Exploring a minibinder for Elongin-B

Elongin-B is a ubiquitin-like protein that partners with Elongin-C in cullin-based ubiquitin ligases. The site considered here combines an exposed strand edge, the sheet face beside it, part of a helix and nearby loops.

Target sequence: MDVFLMIRRHKTTIFADAKETTTVHEVKKMVEGILKKAPEDQQLFKLTKDQPILMDDSKQLSDYGYTHSTARAQLPEAIGLAFREGSSEEFEPLEITPVSTPPDLPDVMKGDSTNSQSNMDSSDK

Starting binder, 75 residues: SLNIRLNRPERLMRNMYIDEFEKIRPYVKPGEPEVVYAGGFVFEFYNDGTVIVFDKYGRPERLTIDELRRILAAQ

Computed backbone of the complex, before any changes:
């Protein structure tokens, strides 16, 4: 059964179709073909309302709830993606912009202050 | 011009993505496009409504979002 995916990292989205029985490692091979990053330098995440779930290479997409009924072409399911720059480097944090909420909320939202923040405007003057 | 051909599932996913992109478009910084890989093409979606589409040889074509919607709808 076909599943339809959005593989997302930073400002990049890859639309892919796979099978419910496709393994996480096989998805990494698809990403390697497109973005030229080796599977061992990739992390794939199931996105949840809480913490993202790091996906195990040996598991199937269906093991994480990616099925033909949930990952449809008109409503594909997201998979988070993070890289590292080789086996001696740490993985970058998972960041996807701007799929869920605006990443850079103004200080006004945070502090209830008037809009008196001037940090970026002073660089243009 | 490029001959942008996507299969039916890819067209449906692309139409959904365009609707999502329009919601976030005010927050997309100039010169920092959203990048989409689909059907052997690369699409760069810009804040100003420009879409640059690259084929498998890296040959670019500049479109508007409305032009892209029309191309996909005609398939």
């Amino acid at each position: 059964m076909d599943v339809f995916l959005m593989i997302r990292r930073h400002k990049t989205t890859i639309f892919a179709d796979a099978k419910e029985t496709t393994t996480v490692h096989e998805v990494k091979k698809m990403v390697e073909g497109i973005l030229k990053k080796a599977p061992e330098d990739q992390q794939l995440f199931k996105l949840t309302k809480d913490q993202p779930i790091l996906m195990d290479d040996s598991k199937q997409l269906s093991d994480y709830g990616y099925t033909h009924s949930t990952a449809r072409a008109q409503l594909p399911e997201a998979i988070g993606l993070a890289f590292r720059e080789g086996s001696s480097e740490e993985f970058e944090p998972l960041e996807i912009t701007p799929v869920s909420t605006p990443p850079d909320l103004p200080d006004v939202m945070k502090g209830d202050s008037t809009n008196s923040q001037s940090n970026m405007d002073s660089s243009d003057k | 011009s490029l001959n942008i051909r996507l299969n039916r599932p890819e067209r449906l996913m692309r139409n959904m993505y365009i609707d999502e992109f329009e919601k976030i478009r005010p927050y997309v910084k100039p010169g920092e496009p959203e990048v989409v890989y689909a059907g052997g093409f690369v699409f760069e979606f810009y804040n100003d409504g420009t879409v640059i589409v690259f084929d498998k040889y890296g040959r670019p074509e500049r479109l508007t979002i409305d032009e892209l919607r029309r191309i996909l709808a005609a398939q």

The binder lays its first strand against target residues K11 to F15, while its first helix covers target F4, M6, F15 and P76. Every structure and binding effect described here is inferred by computation, not observed in an experiment. Each design mutates the best binder so far, called the incumbent, and replaces it only by coming out ahead.

Q: What does M16F + E34A do? Binder M16, in the first helix, rests against target M6 and P76, while binder E34, in the first strand, forms a salt bridge with target K11.

A: The predicted effect is negative, so the starting design stays. The new phenylalanine touches target M6 and F15 but not P76, and the alanine only grazes target K11. Losing the charge pair is a plausible cost, though the stiffer ring could also contribute.

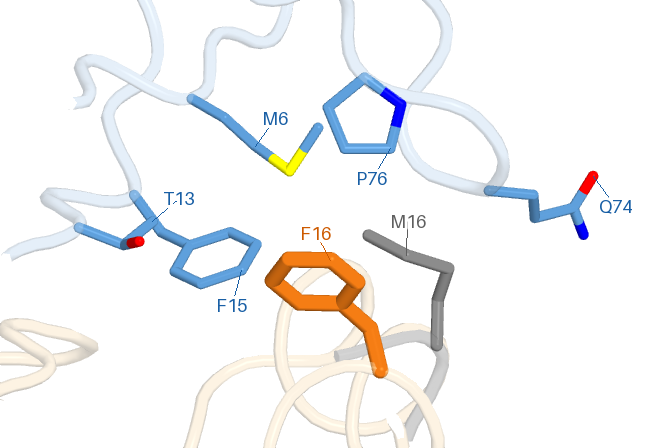
M16F near target M6, F15 and P76, with the old side chain in gray, the new one in orange and target residues in blue. Each close-up shows one of several predicted models, with close polar atoms joined by dashes; only those that persist from model to model count as bonds in the text.

Q: How about E34L + V35Y + Y37V, all in the first strand? Binder E34 pairs with target K11, and binder V35 and Y37 make backbone hydrogen bonds along target K11, T13 and F15. The tyrosine also lies against target T12, I14, I34 and L35.

A: This design comes out far behind in the prediction, with no reliable placement on the target. Valine probably cannot fill the tyrosine's space, and leucine cannot form a salt bridge, but their effects are not separated from that of V35Y.

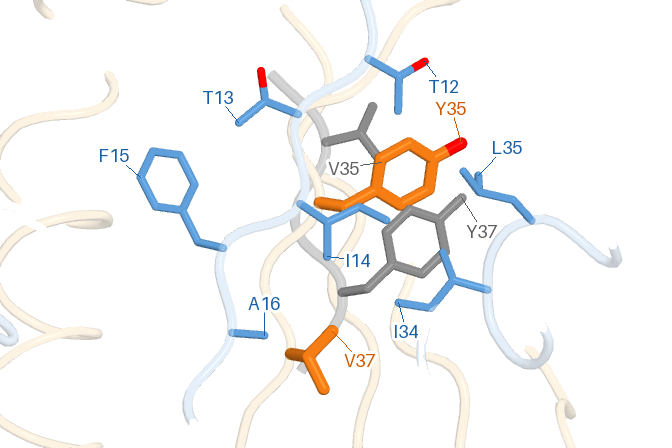
Y37V and V35Y beside target T12, T13, I14, F15, I34 and L35.

Q: What follows from A38N + D66P? Binder A38, in the first strand, touches target F15, while binder D66, in the second helix, has no lasting target contact.

A: The pair is predicted to boost binding and becomes the incumbent. The asparagine still meets target F15, the proline stays off the interface, and binder L12 gains contact with target Q74. These small differences do not reveal which mutation helps.

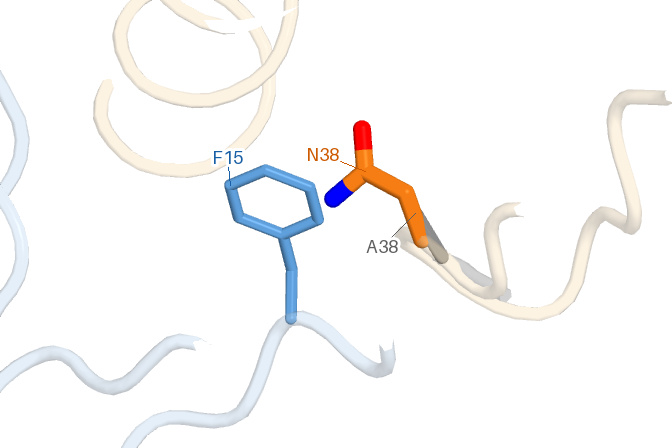
A38N next to target F15.

Q: Does M13S + E34D change things? In the incumbent's first helix, M13 sits among target F4, F15, A73 and P76, with a backbone hydrogen bond to that alanine. Binder E34 holds the strand's salt bridge to target K11.

A: The predicted effect is negative. Serine touches target F15 and hydrogen bonds to the target A73 backbone, but loses target F4 and P76. Aspartate keeps the charge yet only brushes target K11 and V99. Both replacements may simply be too short.

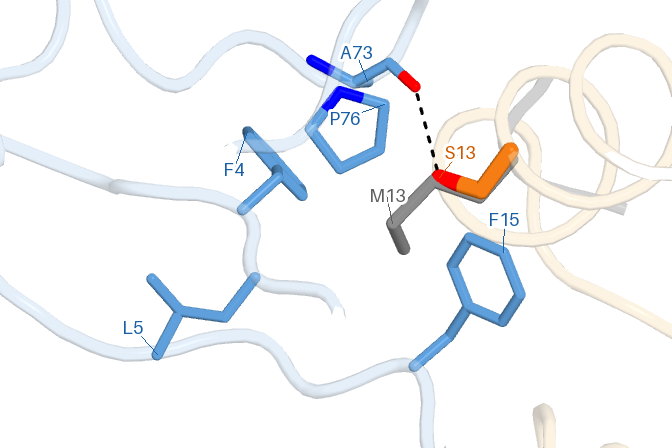
M13S among target F4, F15, A73 and P76.

Q: What about M13W + E32R + E34K? Binder M13 occupies that same nonpolar patch, loop residue E32 has a backbone hydrogen bond to target K11, and binder E34 pairs with the lysine's charge.

A: The combination is predicted to diminish binding sharply, and no dependable bound arrangement emerges. Positive charges near target K11 would be expected to repel it, and tryptophan may crowd the patch.

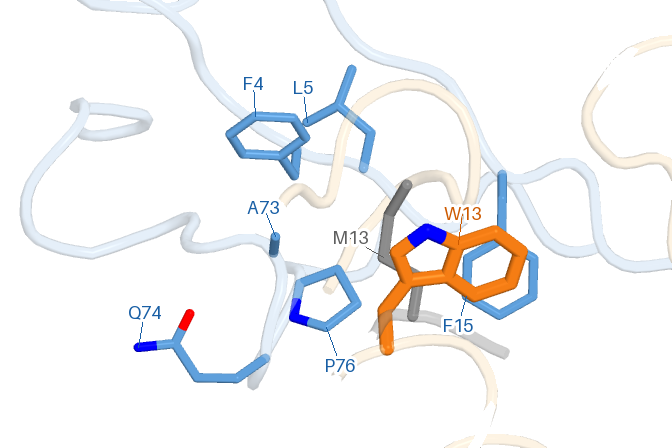
M13W, laid onto the earlier design's pose, with target F4, F15, A73 and P76.

Q: How does P9W + M13F + V36L fare? In the binder's first helix, P9 touches target F4 and M13 spans target F4, F15, A73 and P76. In its first strand, V36 meets target F15.

A: It comes out behind in the prediction. The tryptophan reaches target F4 and A73, the phenylalanine lies against target M6, T13, F15 and P76, and the leucine moves to target T13. Binder M16 and Y17 lose target F15, although binder E10 gains it. The added bulk seems to rearrange the packing unfavorably.

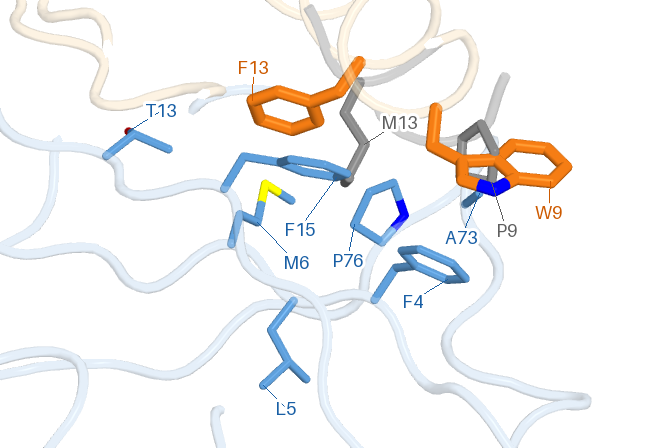
M13F and P9W with target F4, M6, T13, F15, A73 and P76.

Q: What happens with E10Q + N38L + V42I? Binder N38 touches target F15 from the first strand. Neither binder E10, in the first helix, nor V42, in the second strand, has a steady partner on the target.

A: The predicted effect is positive, and all three mutations carry forward. Leucine keeps the contact with target F15, while the other two remain off the interface. A nonpolar side chain may suit the aromatic ring better than an amide does, but this design cannot assign the credit.

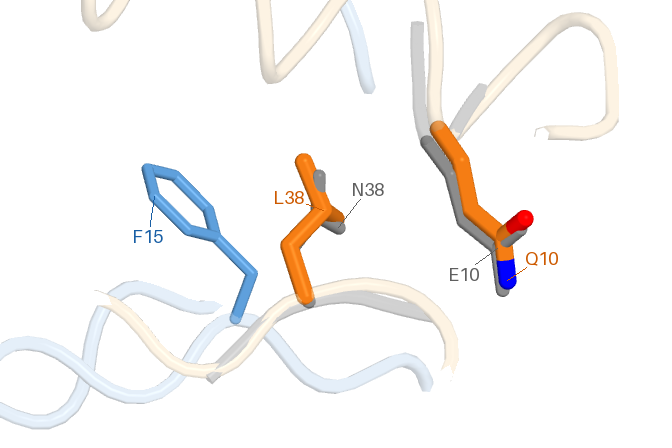
N38L and E10Q, shown with target F15.

Q: What does V35I do alone? Binder V35 joins the strands through backbone hydrogen bonds to target K11 and T13.

A: The prediction is essentially unchanged, and the incumbent stays. Isoleucine makes the same bonds, which suggests that the backbone does the main work here.

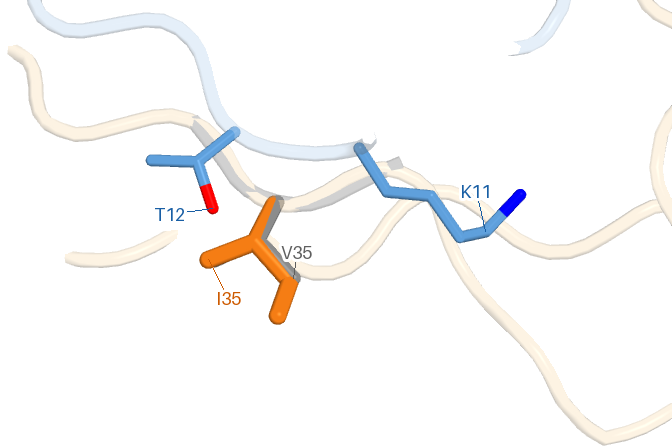
V35I beside target K11 and T12.

Q: And Y17A + V36L? Binder Y17, from the first helix, and V36, from the first strand, both lean on target F15.

A: Together they are predicted to diminish binding. Both replacements still reach target F15, so the contacts alone do not explain it. Alanine may cover the ring less fully, or leucine may fit less neatly than valine.

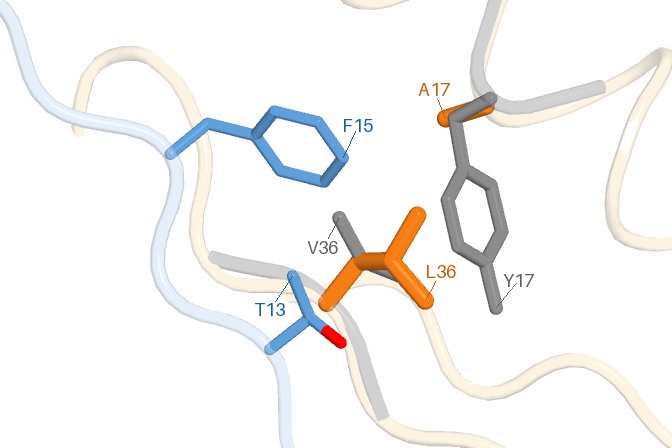
V36L and Y17A near target T13 and F15.

Q: What comes of R14M? This first-helix arginine touches target F15 in the starting design but has no persistent target contact in the incumbent.

A: The design comes out ahead in the prediction and takes over as incumbent. Methionine makes no steady contact either, and the backbone hydrogen bond between binder M13 and target A73 disappears. The contacts do not account for the gain, which may arise within the binder itself.

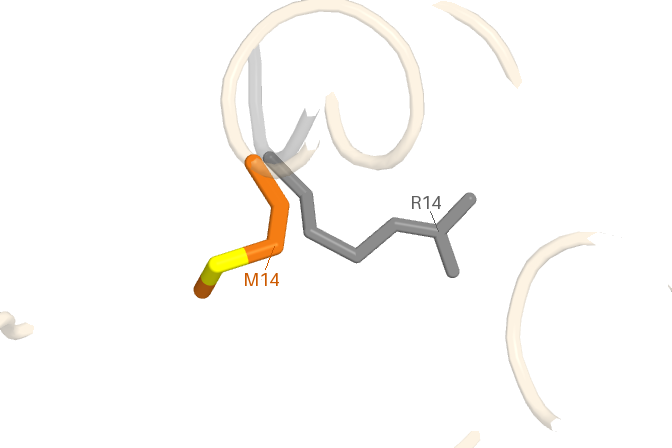
R14M, with no target residue close enough to be drawn.

Q: How does M13Y play out? Binder M13 still reaches from the first helix to target F4, F15, A73 and P76.

A: The predicted effect is negative. Tyrosine keeps those partners and adds a hydrogen bond to the target A73 backbone, but binder P9 loses target F4 and binder L12 loses target A73. The rigid ring apparently fits at its neighbors' expense, where flexible methionine leaves them room.

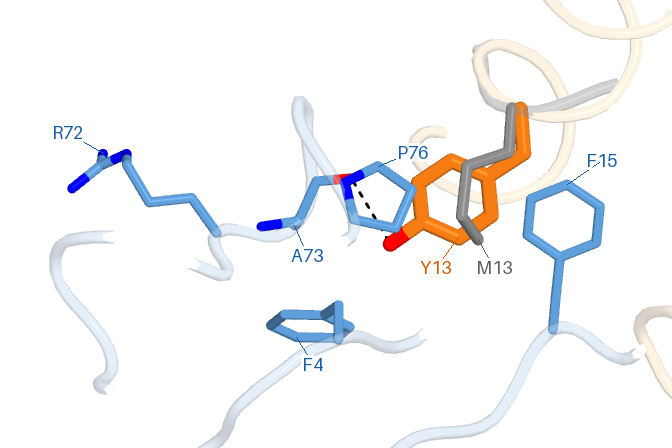
M13Y with target F4, F15, A73 and P76, the old binder laid onto the new pose.

Q: What about V35L? The binder's valine again pairs its strand backbone with target K11 and T13.

A: This design draws level in the prediction and is not kept. The backbone bonds persist, and binder M16 picks up target Q74. As with isoleucine, a similar side chain seems to matter little while the strands stay paired.

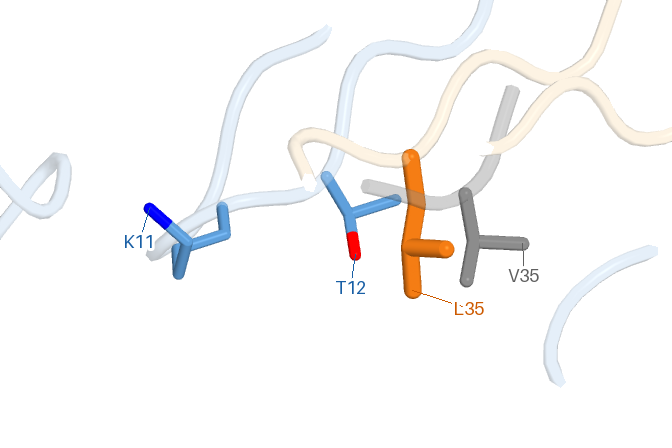
V35L beside target K11 and T12.

Q: What is the effect of P9L + Y17I + I24V? Along the binder's first helix, the original residues touch target F4, F15 and P98, respectively.

A: The predicted effect is strongly negative. The binder shifts, with the leucine now on target A73, the isoleucine still on target F15 and the valine on target V99. Binder M13 loses target F4 and A73, and binder L12 also loses that alanine. The helix probably slips from its seat, though no single mutation can be blamed.

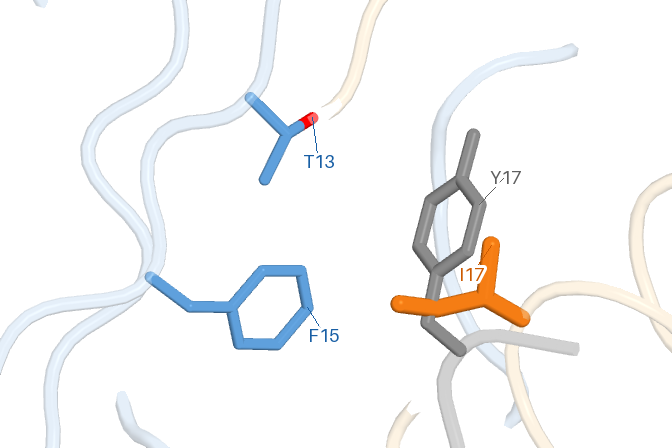
Y17I near target T13 and F15.

Q: What does Y17Q do on its own? The binder's tyrosine rests on target F15 from the first helix.

A: Predicted binding is about the same, so tyrosine stays. Glutamine also reaches target F15, suggesting that this position does not require an aromatic ring.

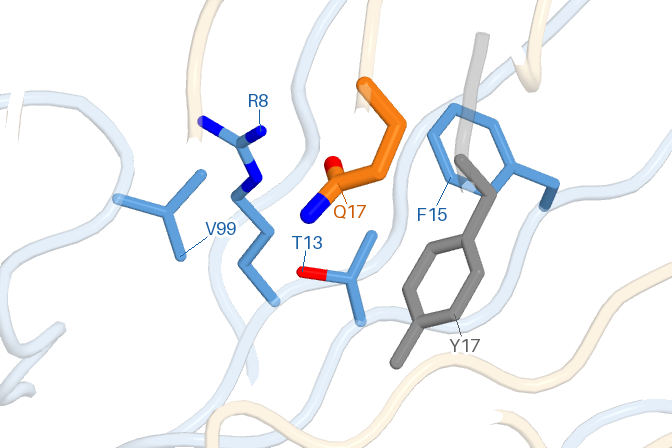
Y17Q with target R8, T13, F15 and V99.

Q: How about L12Y + E32D? Binder L12, in the first helix, contacts target A73 and Q74, and binder E32 has the loop's backbone hydrogen bond to target K11.

A: The predicted effect is neutral, and neither mutation is kept. Tyrosine retains both partners, while aspartate rests against target K11 without the hydrogen bond. Both positions appear to have some latitude, unless opposing effects cancel.

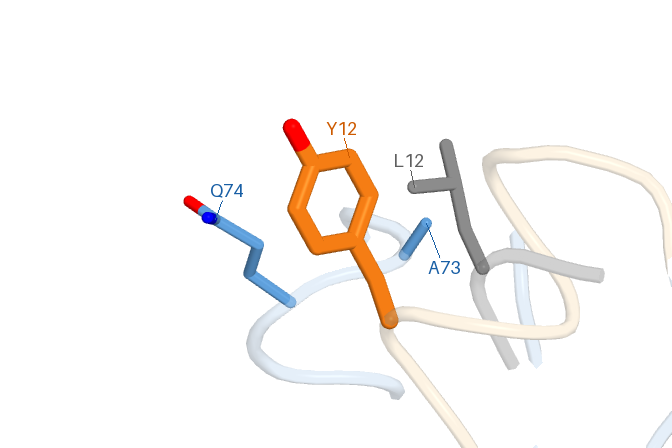
L12Y next to target A73 and Q74.

Q: Where does E34N + Y37D + L38I lead? In the binder's first strand, E34 pairs with target K11 and L38 touches target F15. Binder Y37 bonds to the target strand and covers target T12, I14, I34 and L35.

A: It falls far behind in the prediction, and its position on the target is uncertain. A likely cause is charged aspartate facing a largely nonpolar surface, perhaps compounded by removing the charge that pairs with target K11.

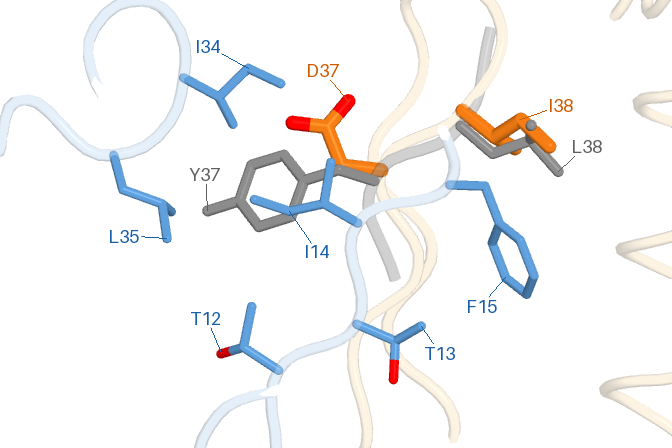
Y37D and L38I, laid onto the earlier design's pose, with target T12, I14, F15, I34 and L35.

Q: What does K29P + L38A + P60Y do? Binder L38 meets target F15 from the first strand, while binder K29, in a loop, and P60, in the fourth strand, have no regular target contact.

A: The prediction hardly moves, and the incumbent remains. Alanine still touches target F15, the new proline skims target K11, and the tyrosine stays clear. Binder M14 gains target F15 as binder M16 loses it, and binder M13 adds target M6. Such repacking may compensate for the smaller side chain, so leucine looks optional at binder position 38.

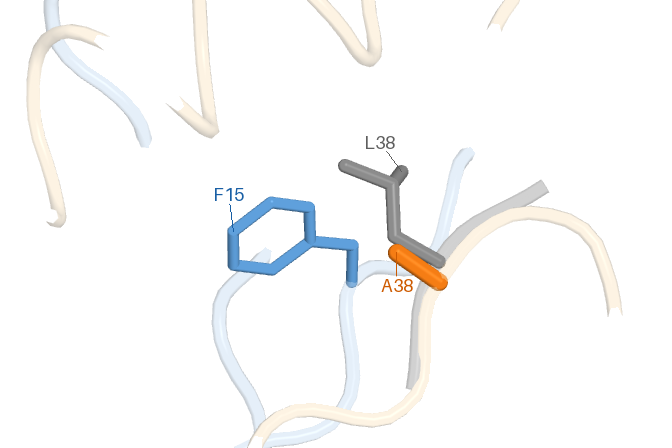
L38A next to target F15.

The best design overall is the one produced by R14M. It carries E10Q + R14M + A38L + V42I + D66P relative to the start and comes out far ahead of it in the prediction, with a confidently modelled interface. Of those changed residues, only L38 steadily touches the target.

Final binder: SLNIRLNRPQRLMMNMYIDEFEKIRPYVKPGEPEVVYLGGFIFEFYNDGTVIVFDKYGRPERLTIPELRRILAAQ

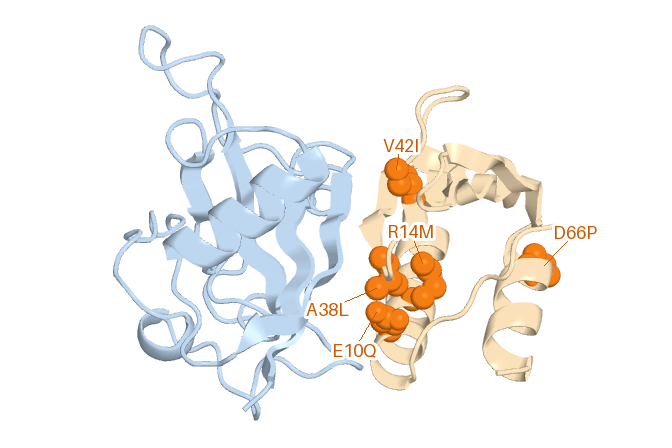
The final complex, with the target in pale blue, the binder in pale orange and side chains that differ from the start as orange spheres.

For this target, the predictions favor a binder strand whose positions 35 and 37 pair through the backbone with target K11, T13 and F15. Valine, isoleucine and leucine all serve at binder position 35. Tyrosine at 37 covers the nonpolar surface around target I14, I34 and L35, and glutamate at binder position 34 has the charge and reach for target K11. Every design replacing that tyrosine or glutamate falls behind, although neither is changed alone.

The predictions also favor a helix seated over target F4, M6, F15, A73 and P76, with flexible methionine at binder position 13, supported by binder P9, L12 and M16. Binder positions 17, 36 and 38 close around target F15: tyrosine or glutamine works at 17, valine is the safer choice at 36, and leucine or alanine appears acceptable at 38. The changes they disfavor, mostly on the evidence of combined mutations, are aromatic or very small residues at binder position 13, small or charged residues at 37, and positive charges facing target K11.